The target is an HEPN domain-containing protein, and the binder is a nanobody; residues in both are numbered sequentially along the chain shown.

Target sequence: MKEAELLNERSKKFLKEAEDDIKKGFWDLAAFHLEQALQLKLKFLLAKKIGYFSKTHLLSELLREVKKVFPSLSKSLLKEKEKVEELELAYTGARYLPIKYSKEDVKKLLEFVKKAFREVEKHEG
Starting nanobody sequence: DVQLVESGGGLVQPGGSLRLSCAASGRTFSLRAMGWFRQAPGKEREFVVAILSSGATIDAVSLEGRFTISRDNAKNTVYLQINSLRPEDTAVYYCASSVRAKNFQRGKASPIDYWGQGTLVTVSS

Backbone model:
Amino acid sequence: MKEAELLNERSKKFLKEAEDDIKKGFWDLAAFHLEQALQLKLKFLLAKKIGYFSKTHLLSELLREVKKVFPSLSKSLLKEKEKVEELELAYTGARYLPIKYSKEDVKKLLEFVKKAFREVEKHEG
Amino acid sequence: DVQLVESGGGLVQPGGSLRLSCAASGRTFSLRAMGWFRQAPGKEREFVVAILSSGATIDAVSLEGRFTISRDNAKNTVYLQINSLRPEDTAVYYCASSVRAKNFQRGKASPIDYWGQGTLVTVSS
Repeated sequence: MKEAELLNERSKKFLKEAEDDIKKGFWDLAAFHLEQALQLKLKFLLAKKIGYFSKTHLLSELLREVKKVFPSLSKSLLKEKEKVEELELAYTGARYLPIKYSKEDVKKLLEFVKKAFREVEKHEG
Repeated sequence: DVQLVESGGGLVQPGGSLRLSCAASGRTFSLRAMGWFRQAPGKEREFVVAILSSGATIDAVSLEGRFTISRDNAKNTVYLQINSLRPEDTAVYYCASSVRAKNFQRGKASPIDYWGQGTLVTVSS
């Protein structure tokens, strides 16, 4: 319970950091923070509702876990599965070719993560 | 089930510029990662550049920013702008498509789902 609320607070901080990064022109860092925000928000939902979550860093694995408990939420987010994959790539290590972002590109990811936060909040209750 | 048709290849002088087009058939174009590979005579097909659904790009490091990808989702078309053309840019240029953006991040041809027939670019004086 206290661990779940800490995850939620951290997720909100990462979302705010991403917004600040976008303003500062740090668009690759913004994408990384957006991935962290969504990852922690999904872990928060699982921790709050079923008391545990996988320690995976992969959004795709987390959404598989979410599907087992909240299938409509998982379906809603996966309507834009390409954005889920793009966020997941922002977290991956330096052994892959780097992704180059414009401000417009990360704003699209920001809007997706904001929508995801609203959808999760509908299931918190 | 995507068909890809490249156009815009031709004979150009060193230092010149050329714009290639790739028309895609299919209703999921806006969801797909799109990219360009090239194959010079006697060489393996090599990665040039890709664009994600958000507009973010993945570049082959060795090409020094001379290659710019863009997409127009309304026309289901991807473009490759090639600047400062050099004789070593002579190759058949292939349009490529994948539903999984990760397949482009490795910079290799083998995981790519769909290919065009190619368009020839020849750079000679």

The structures here are computer models, and each verdict on binding comes from scoring those models, not from a measurement.

The first round makes three replacements in the nanobody: Leu52Ile in CDR2, and Lys102Leu and Phe104Pro in CDR3. Together they rank far worse than the starting design, which remains the working design. Before the change, Leu52 rests against the target's Glu86 and Ile99, Lys102 lightly meets Glu85 and Leu89, and Phe104 grazes Leu97. The model finds no trustworthy placement for the variant, so its contacts can't be compared. Proline is much smaller than phenylalanine, and the lost bulk at 104 may contribute, but the three effects can't be separated.

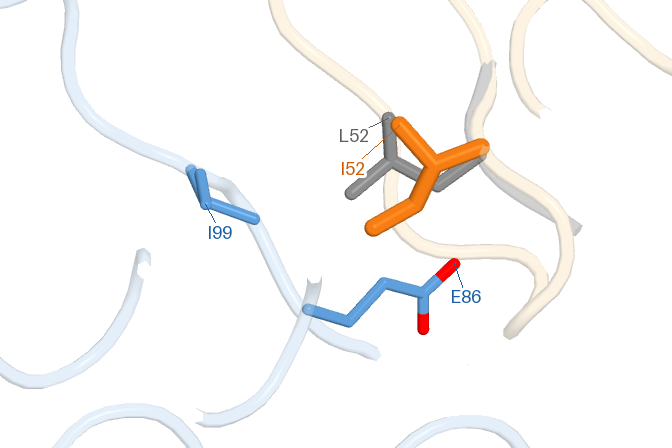
Close-up of Leu52Ile, laid onto the earlier design's pose, with target residues Glu86 and Ile99. Here and below, any dashes link polar atoms that lie close in one sampled model; the text follows the consensus of the predictions, so the two can differ.

Next come Gly55Tyr in CDR2 with Gln105His and Arg106Gln in CDR3. This set is computed to be strongly unfavorable, and the working design is unchanged. In that design Gly55 sits lightly against the target's Asp105. The binder's own Gln105 lies on Tyr96, pairs backbone to backbone with Leu97, and also reaches that residue's backbone with its side chain. Arg106 covers Tyr96 as well. With the replacements, the predicted binding pose is no longer reliable. Tyrosine is far bulkier than glycine, so crowding near Asp105 is one possible cause.

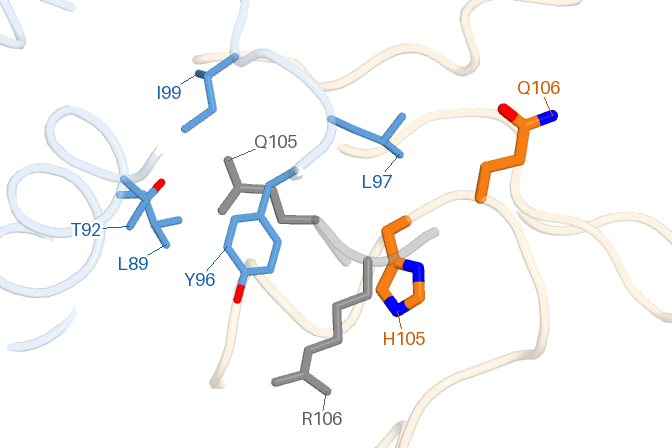
Close-up of Gln105His and Arg106Gln, laid onto the earlier design's pose, with target residues Leu89, Thr92, Tyr96, Leu97 and Ile99.

The third round combines Leu31Ile in CDR1 with Val99Leu and Arg106Asn in CDR3. It ranks better, and all three replacements are carried forward. Leu31 only skims the target's Glu82, whereas Ile31 settles against it. Residue 99 stays in slight contact with Glu85 either way. Asn106 gives up most of Arg106's contact with Tyr96, keeping a light touch there and on Leu97. The closer fit at Glu82 may outweigh that loss, though no single replacement can be credited.

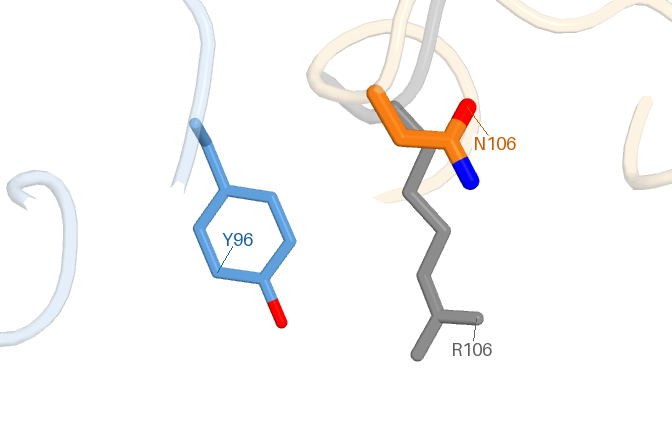
Close-up of Arg106Asn with target residue Tyr96.

Ala101Gln, Lys102Tyr and Ser110Glu, all in CDR3, are tried together on this design. The combination is computed to be favorable and becomes the working design. Ala101 offers the target only a backbone hydrogen bond to Glu85; Gln101 keeps that bond and adds side-chain contact with Glu82, Glu85 and Glu86. Lys102 gives up its own backbone hydrogen bond to Glu85, but Tyr102 lies against Glu85 and Leu89. Residue 110 has no lasting target contact before or after. Elsewhere, Gln105 loses its side-chain hydrogen bond to the backbone of Leu97. The larger side chains at 101 and 102 probably help by covering more of the helix, but the round doesn't separate them.

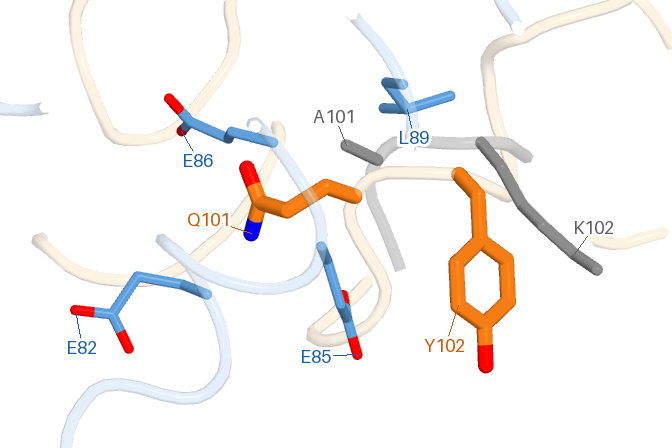
Close-up of Ala101Gln and Lys102Tyr with target residues Glu82, Glu85, Glu86 and Leu89.

Ser54Tyr in CDR2 is then joined by Gln105Ile and Gly107Arg in CDR3. The result ranks far worse and is set aside. Ser54 is closely engaged beforehand: its backbone hydrogen-bonds to the target's Glu86 and Lys108, and its side chain also bonds to Glu86. Gln105 now rests on Leu89 and Tyr96 while pairing with Leu97 through the backbone, and Gly107 grazes Leu97. No dependable pose emerges for the variant. The much larger tyrosine may not fit where serine does, but the other two changes could be equally to blame.

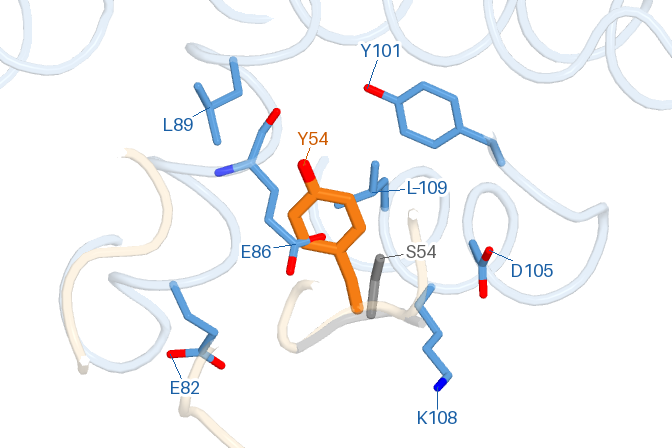
Close-up of Ser54Tyr, laid onto the earlier design's pose, with target residues Glu82, Glu86, Leu89, Tyr101, Asp105, Lys108 and Leu109.

Another mixed set follows: Leu52Val and Thr57Asp in CDR2, with Gln105Glu in CDR3. It too is computed to be highly unfavorable, so the working design holds. Leu52 packs against the target's Glu86, Thr57 pairs with Lys100 backbone to backbone, and Gln105 keeps the contacts just described. The variant can't be placed with confidence. Glu105 would bring a negative charge to a spot beside Leu89 and Tyr96 that offers it no obvious partner, which may be part of the problem.

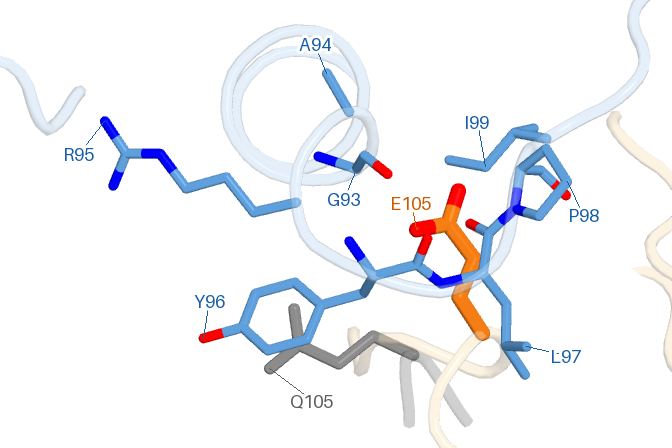
Close-up of Gln105Glu, laid onto the earlier design's pose, with target residues Gly93 to Ile99.

A single replacement, Pro111Gly in CDR3, comes next. It ranks better and is kept. Neither proline nor glycine at 111 has a steady contact with the target, so the interface doesn't explain the gain. Glycine is more flexible than proline, and an indirect effect on the loop is possible, but that is conjecture.

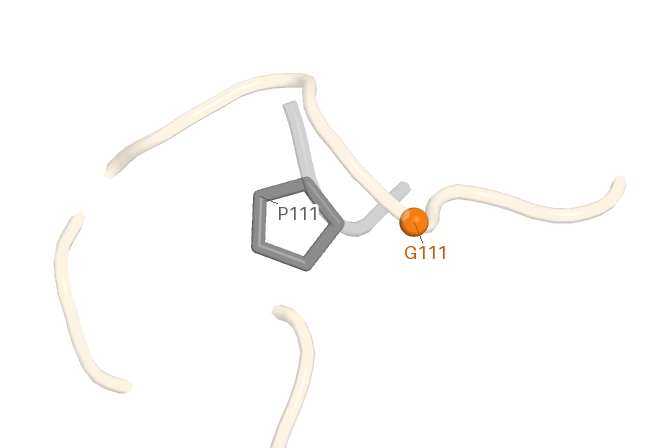
Close-up of Pro111Gly, with no target residue near enough to be drawn.

In CDR2, Ala56Leu is tested alone. It ranks far worse, and Ala56 stays. The alanine lies against the target's Tyr101, and its backbone hydrogen-bonds to Asp105. With leucine there, the modelled pose loses its reliability. Since nothing else changes, the replacement itself is responsible for the predicted drop; the likely reason is that leucine is too large for the space alanine fills.

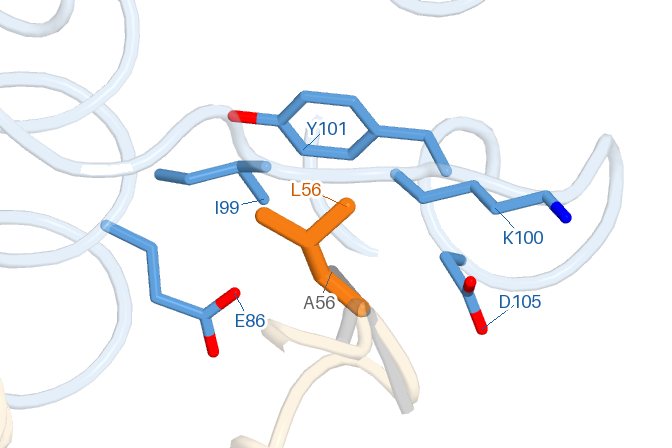
Close-up of Ala56Leu, laid onto the earlier design's pose, with target residues Glu86, Ile99, Lys100, Tyr101 and Asp105.

Asn103Ser, in CDR3, is computed to be favorable and joins the working design. As at 111, no steady target contact exists at this position with either residue. Serine is the smaller of two polar side chains, but the contacts give no reason for the improvement.

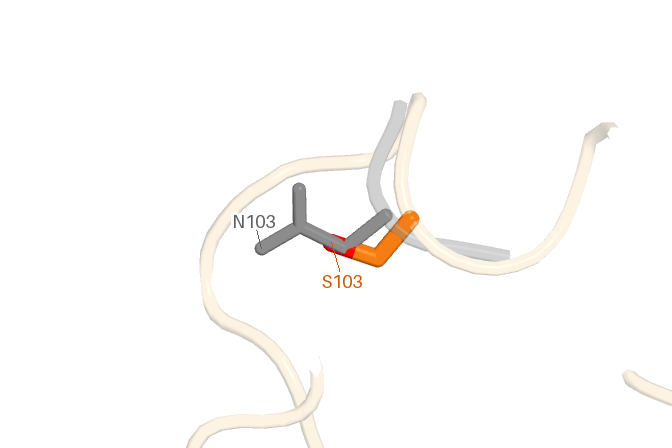
Close-up of Asn103Ser, with no target residue near enough to be drawn.

One position along, Phe104Tyr adds only a hydroxyl group to the ring. Even so, it ranks far worse, and phenylalanine is retained. Phe104 has just a slight contact with the target's Leu97, and the tyrosine version has no trustworthy pose. The added polarity may be poorly tolerated in this part of the loop, though so light a contact can't account for the size of the effect.

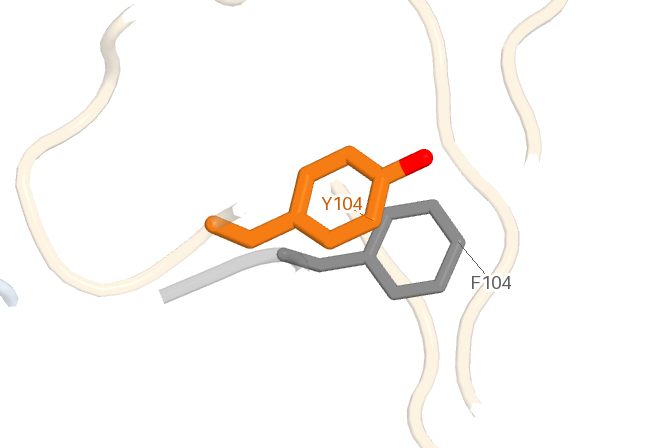
Close-up of Phe104Tyr, with no target residue near enough to be drawn.

Leu99Val, Gln101Ala and Tyr102Lys change three CDR3 residues at once. The trio is computed to be far less favorable than the working design and is not adopted. This time the pose is clear enough to compare. Gln101 goes from broad contact with Glu82, Glu85 and Glu86, plus a backbone hydrogen bond to Glu85, to an alanine that merely grazes Glu85 and Leu89. Tyr102, which packs on Glu85, Glu88 and Leu89 and hydrogen-bonds to Glu88, becomes a lysine lightly touching Leu89. Residue 99 still skims Glu85. Ser54 also loses its packing on Asp105, while Asp59 gains contact with Lys100 and Gln105 regains a side-chain hydrogen bond to Leu97's backbone. Those gains apparently don't make up for the contact lost on the helix.

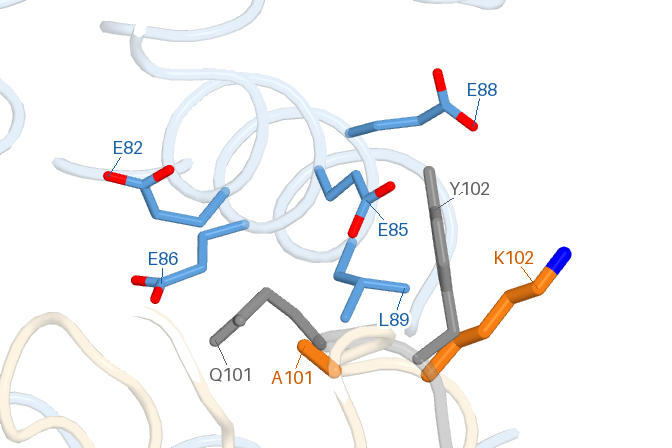
Close-up of Gln101Ala and Tyr102Lys with target residues Glu82, Glu85, Glu86, Glu88 and Leu89.

Ile31Val in CDR1 is then combined with Leu99Phe and Tyr102Trp in CDR3. This set ranks worse, though not drastically so, and is dropped. Val31 still packs on the target's Glu82, and Phe99 still only skims Glu85. Trp102 remains against Glu85 and Leu89 but loses both the contact and the hydrogen bond with Glu88. Asn106 gains packing on Tyr96. The lost polar contact at Glu88 is a plausible cause, not a proven one.

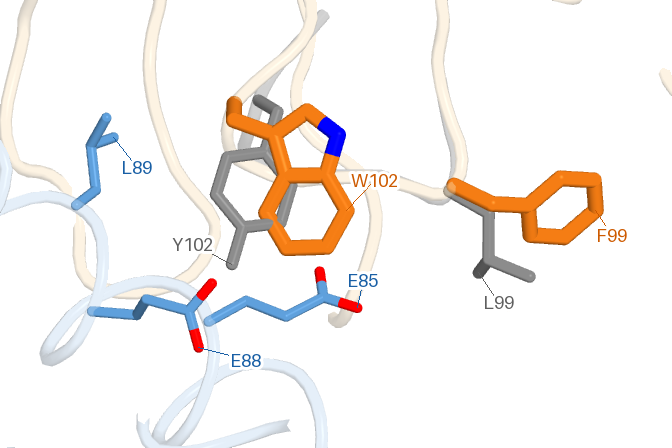
Close-up of Tyr102Trp and Leu99Phe with target residues Glu85, Glu88 and Leu89.

Tyr102Phe gives a cleaner test at the same position. It ranks far worse, so Tyr102 remains. Phenylalanine keeps the aromatic ring but lacks the hydroxyl, and its side chain can't hydrogen-bond to the target's Glu88. The variant has no reliable pose, which prevents a direct comparison, but the result suggests that the ring alone is not enough here.

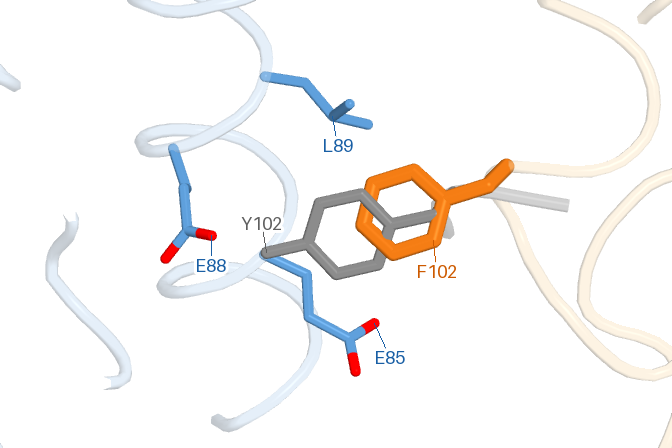
Close-up of Tyr102Phe with target residues Glu85, Glu88 and Leu89.

At 105, Gln105Asn ranks about level with the working design and is not carried forward. Gln105 packs on the target's Leu89 and Tyr96, hydrogen-bonds to Thr92 and pairs with Leu97 through the backbone; the shorter Asn105 retains only the packing on Leu89. The contacts don't show why losing so much costs so little in the prediction.

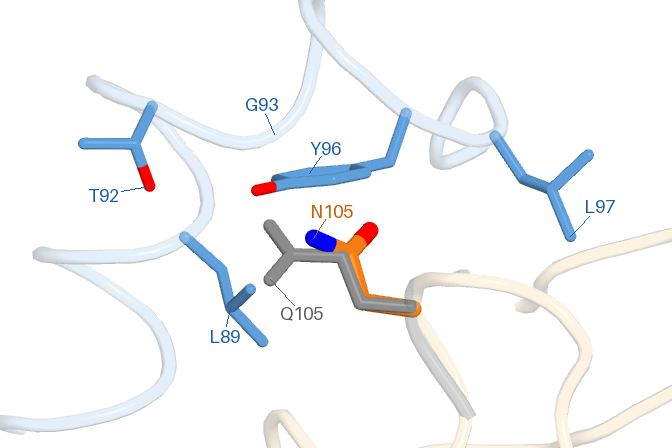
Close-up of Gln105Asn with target residues Leu89, Thr92, Gly93, Tyr96 and Leu97.

Asp59Ser, in CDR2, also leaves the ranking essentially unchanged, and Asp59 stays. The aspartate forms a salt bridge with the target's Lys100; the uncharged serine can't, and instead lightly meets Leu97 and Pro98. This charge pair therefore seems to add little to the predicted binding.

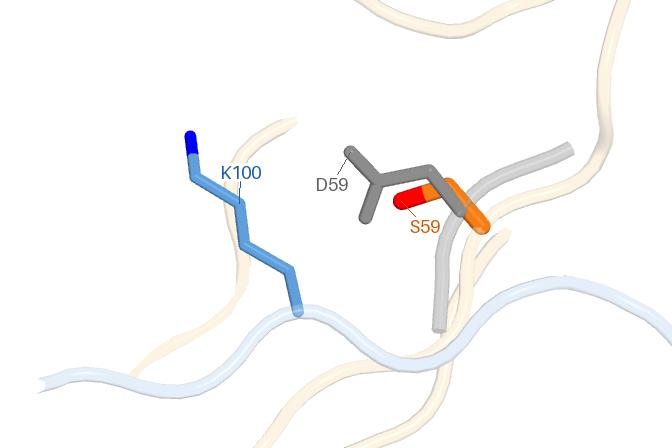
Close-up of Asp59Ser with target residue Lys100.

Gln101Ala now appears on its own. It is computed to be strongly unfavorable, and Gln101 is kept. Ala101 preserves the backbone hydrogen bond to the target's Glu85 but loses the packing on Glu82, Glu85 and Glu86. Ser53 also comes away from Glu82, while Arg100 moves onto Glu85. The backbone bond is evidently not sufficient, and the reach of the glutamine side chain probably matters.

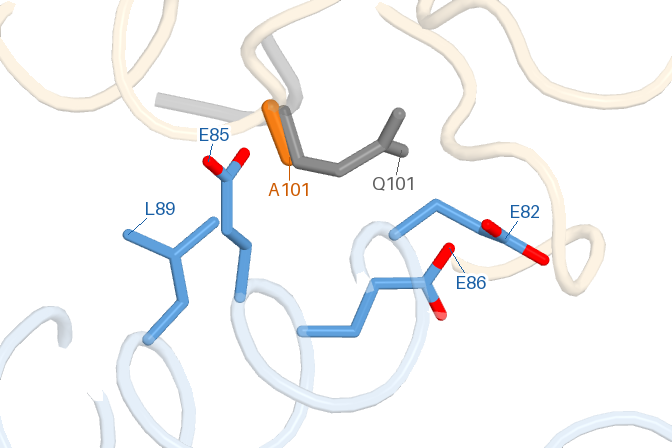
Close-up of Gln101Ala with target residues Glu82, Glu85, Glu86 and Leu89.

Thr57Met, in CDR2, ranks far worse and is rejected. The backbone pairing with the target's Lys100 survives, and the one recorded loss is Ser54's packing on Asp105. Methionine is larger and less polar than threonine, which may suit this place poorly, but the contacts only partly explain so large a drop.

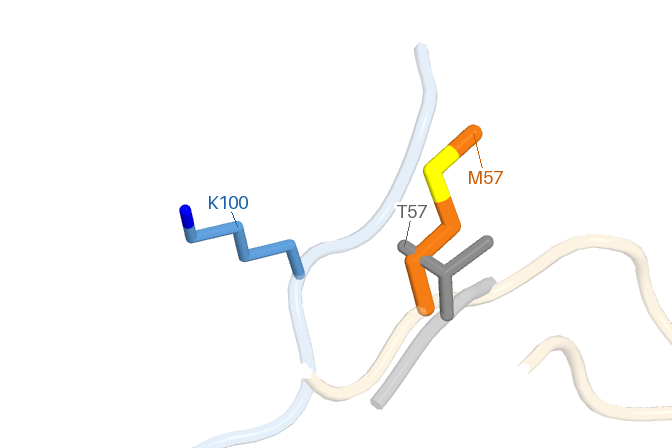
Close-up of Thr57Met with target residue Lys100.

The best design overall is the one reached with Asn103Ser. It ranks far better than the starting nanobody and carries Leu31Ile, Val99Leu, Ala101Gln, Lys102Tyr, Asn103Ser, Arg106Asn, Ser110Glu and Pro111Gly.

Final nanobody sequence: DVQLVESGGGLVQPGGSLRLSCAASGRTFSIRAMGWFRQAPGKEREFVVAILSSGATIDAVSLEGRFTISRDNAKNTVYLQINSLRPEDTAVYYCASSLRQYSFQNGKAEGIDYWGQGTLVTVSS

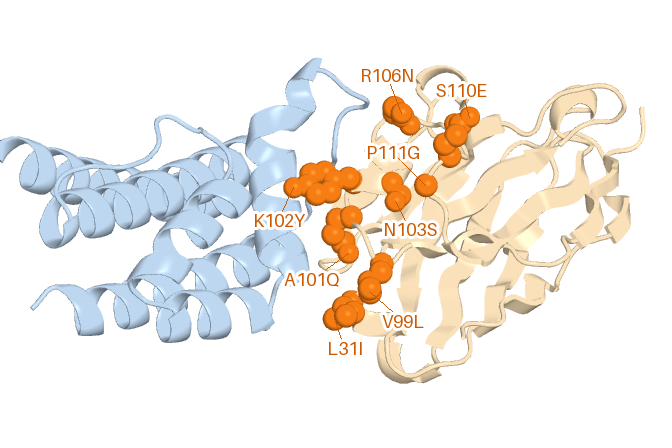
The whole final complex, with the target pale blue, the nanobody pale orange and the side chains that differ from the start shown as orange spheres.

The predictions favor a binder that covers two neighboring surfaces of this target. One is the acidic helix around Glu82, Glu85, Glu86 and Glu88, with Leu89 among them. Here an uncharged polar side chain with some length suits position 101, and the tests of glutamine against alanine support it most directly. Position 102 favors tyrosine, an aromatic ring with a hydroxyl: removing the hydroxyl alone is costly, while lysine and tryptophan fare worse only in combinations. Ser53 and Ser54 hydrogen-bond to Glu86, and Ile31 packs on Glu82.

The other surface is the loop from Tyr96 to Tyr101. Nonpolar Phe47 and Ile58 meet Leu97 there, and Ile58 also meets Ile99, though neither was varied. Ala56 needs to stay small, and Thr57 should not become methionine. Positions 59 and 105 are more forgiving, since serine and asparagine respectively score about as well as the originals. Phe104 is best left alone despite its slight contact.

The predictions advise against bulk at 56 and against trimming 101. They also raise doubts about tyrosine at 54 or 55 and about a negative charge at 105, but those changes were tried only alongside others. One loose end is Arg100, which sits near the target's like-charged Lys81 and has not been varied. Finally, the gains at 103 and 111 show that loop residues away from the target can matter to the prediction, even when the contacts don't say why.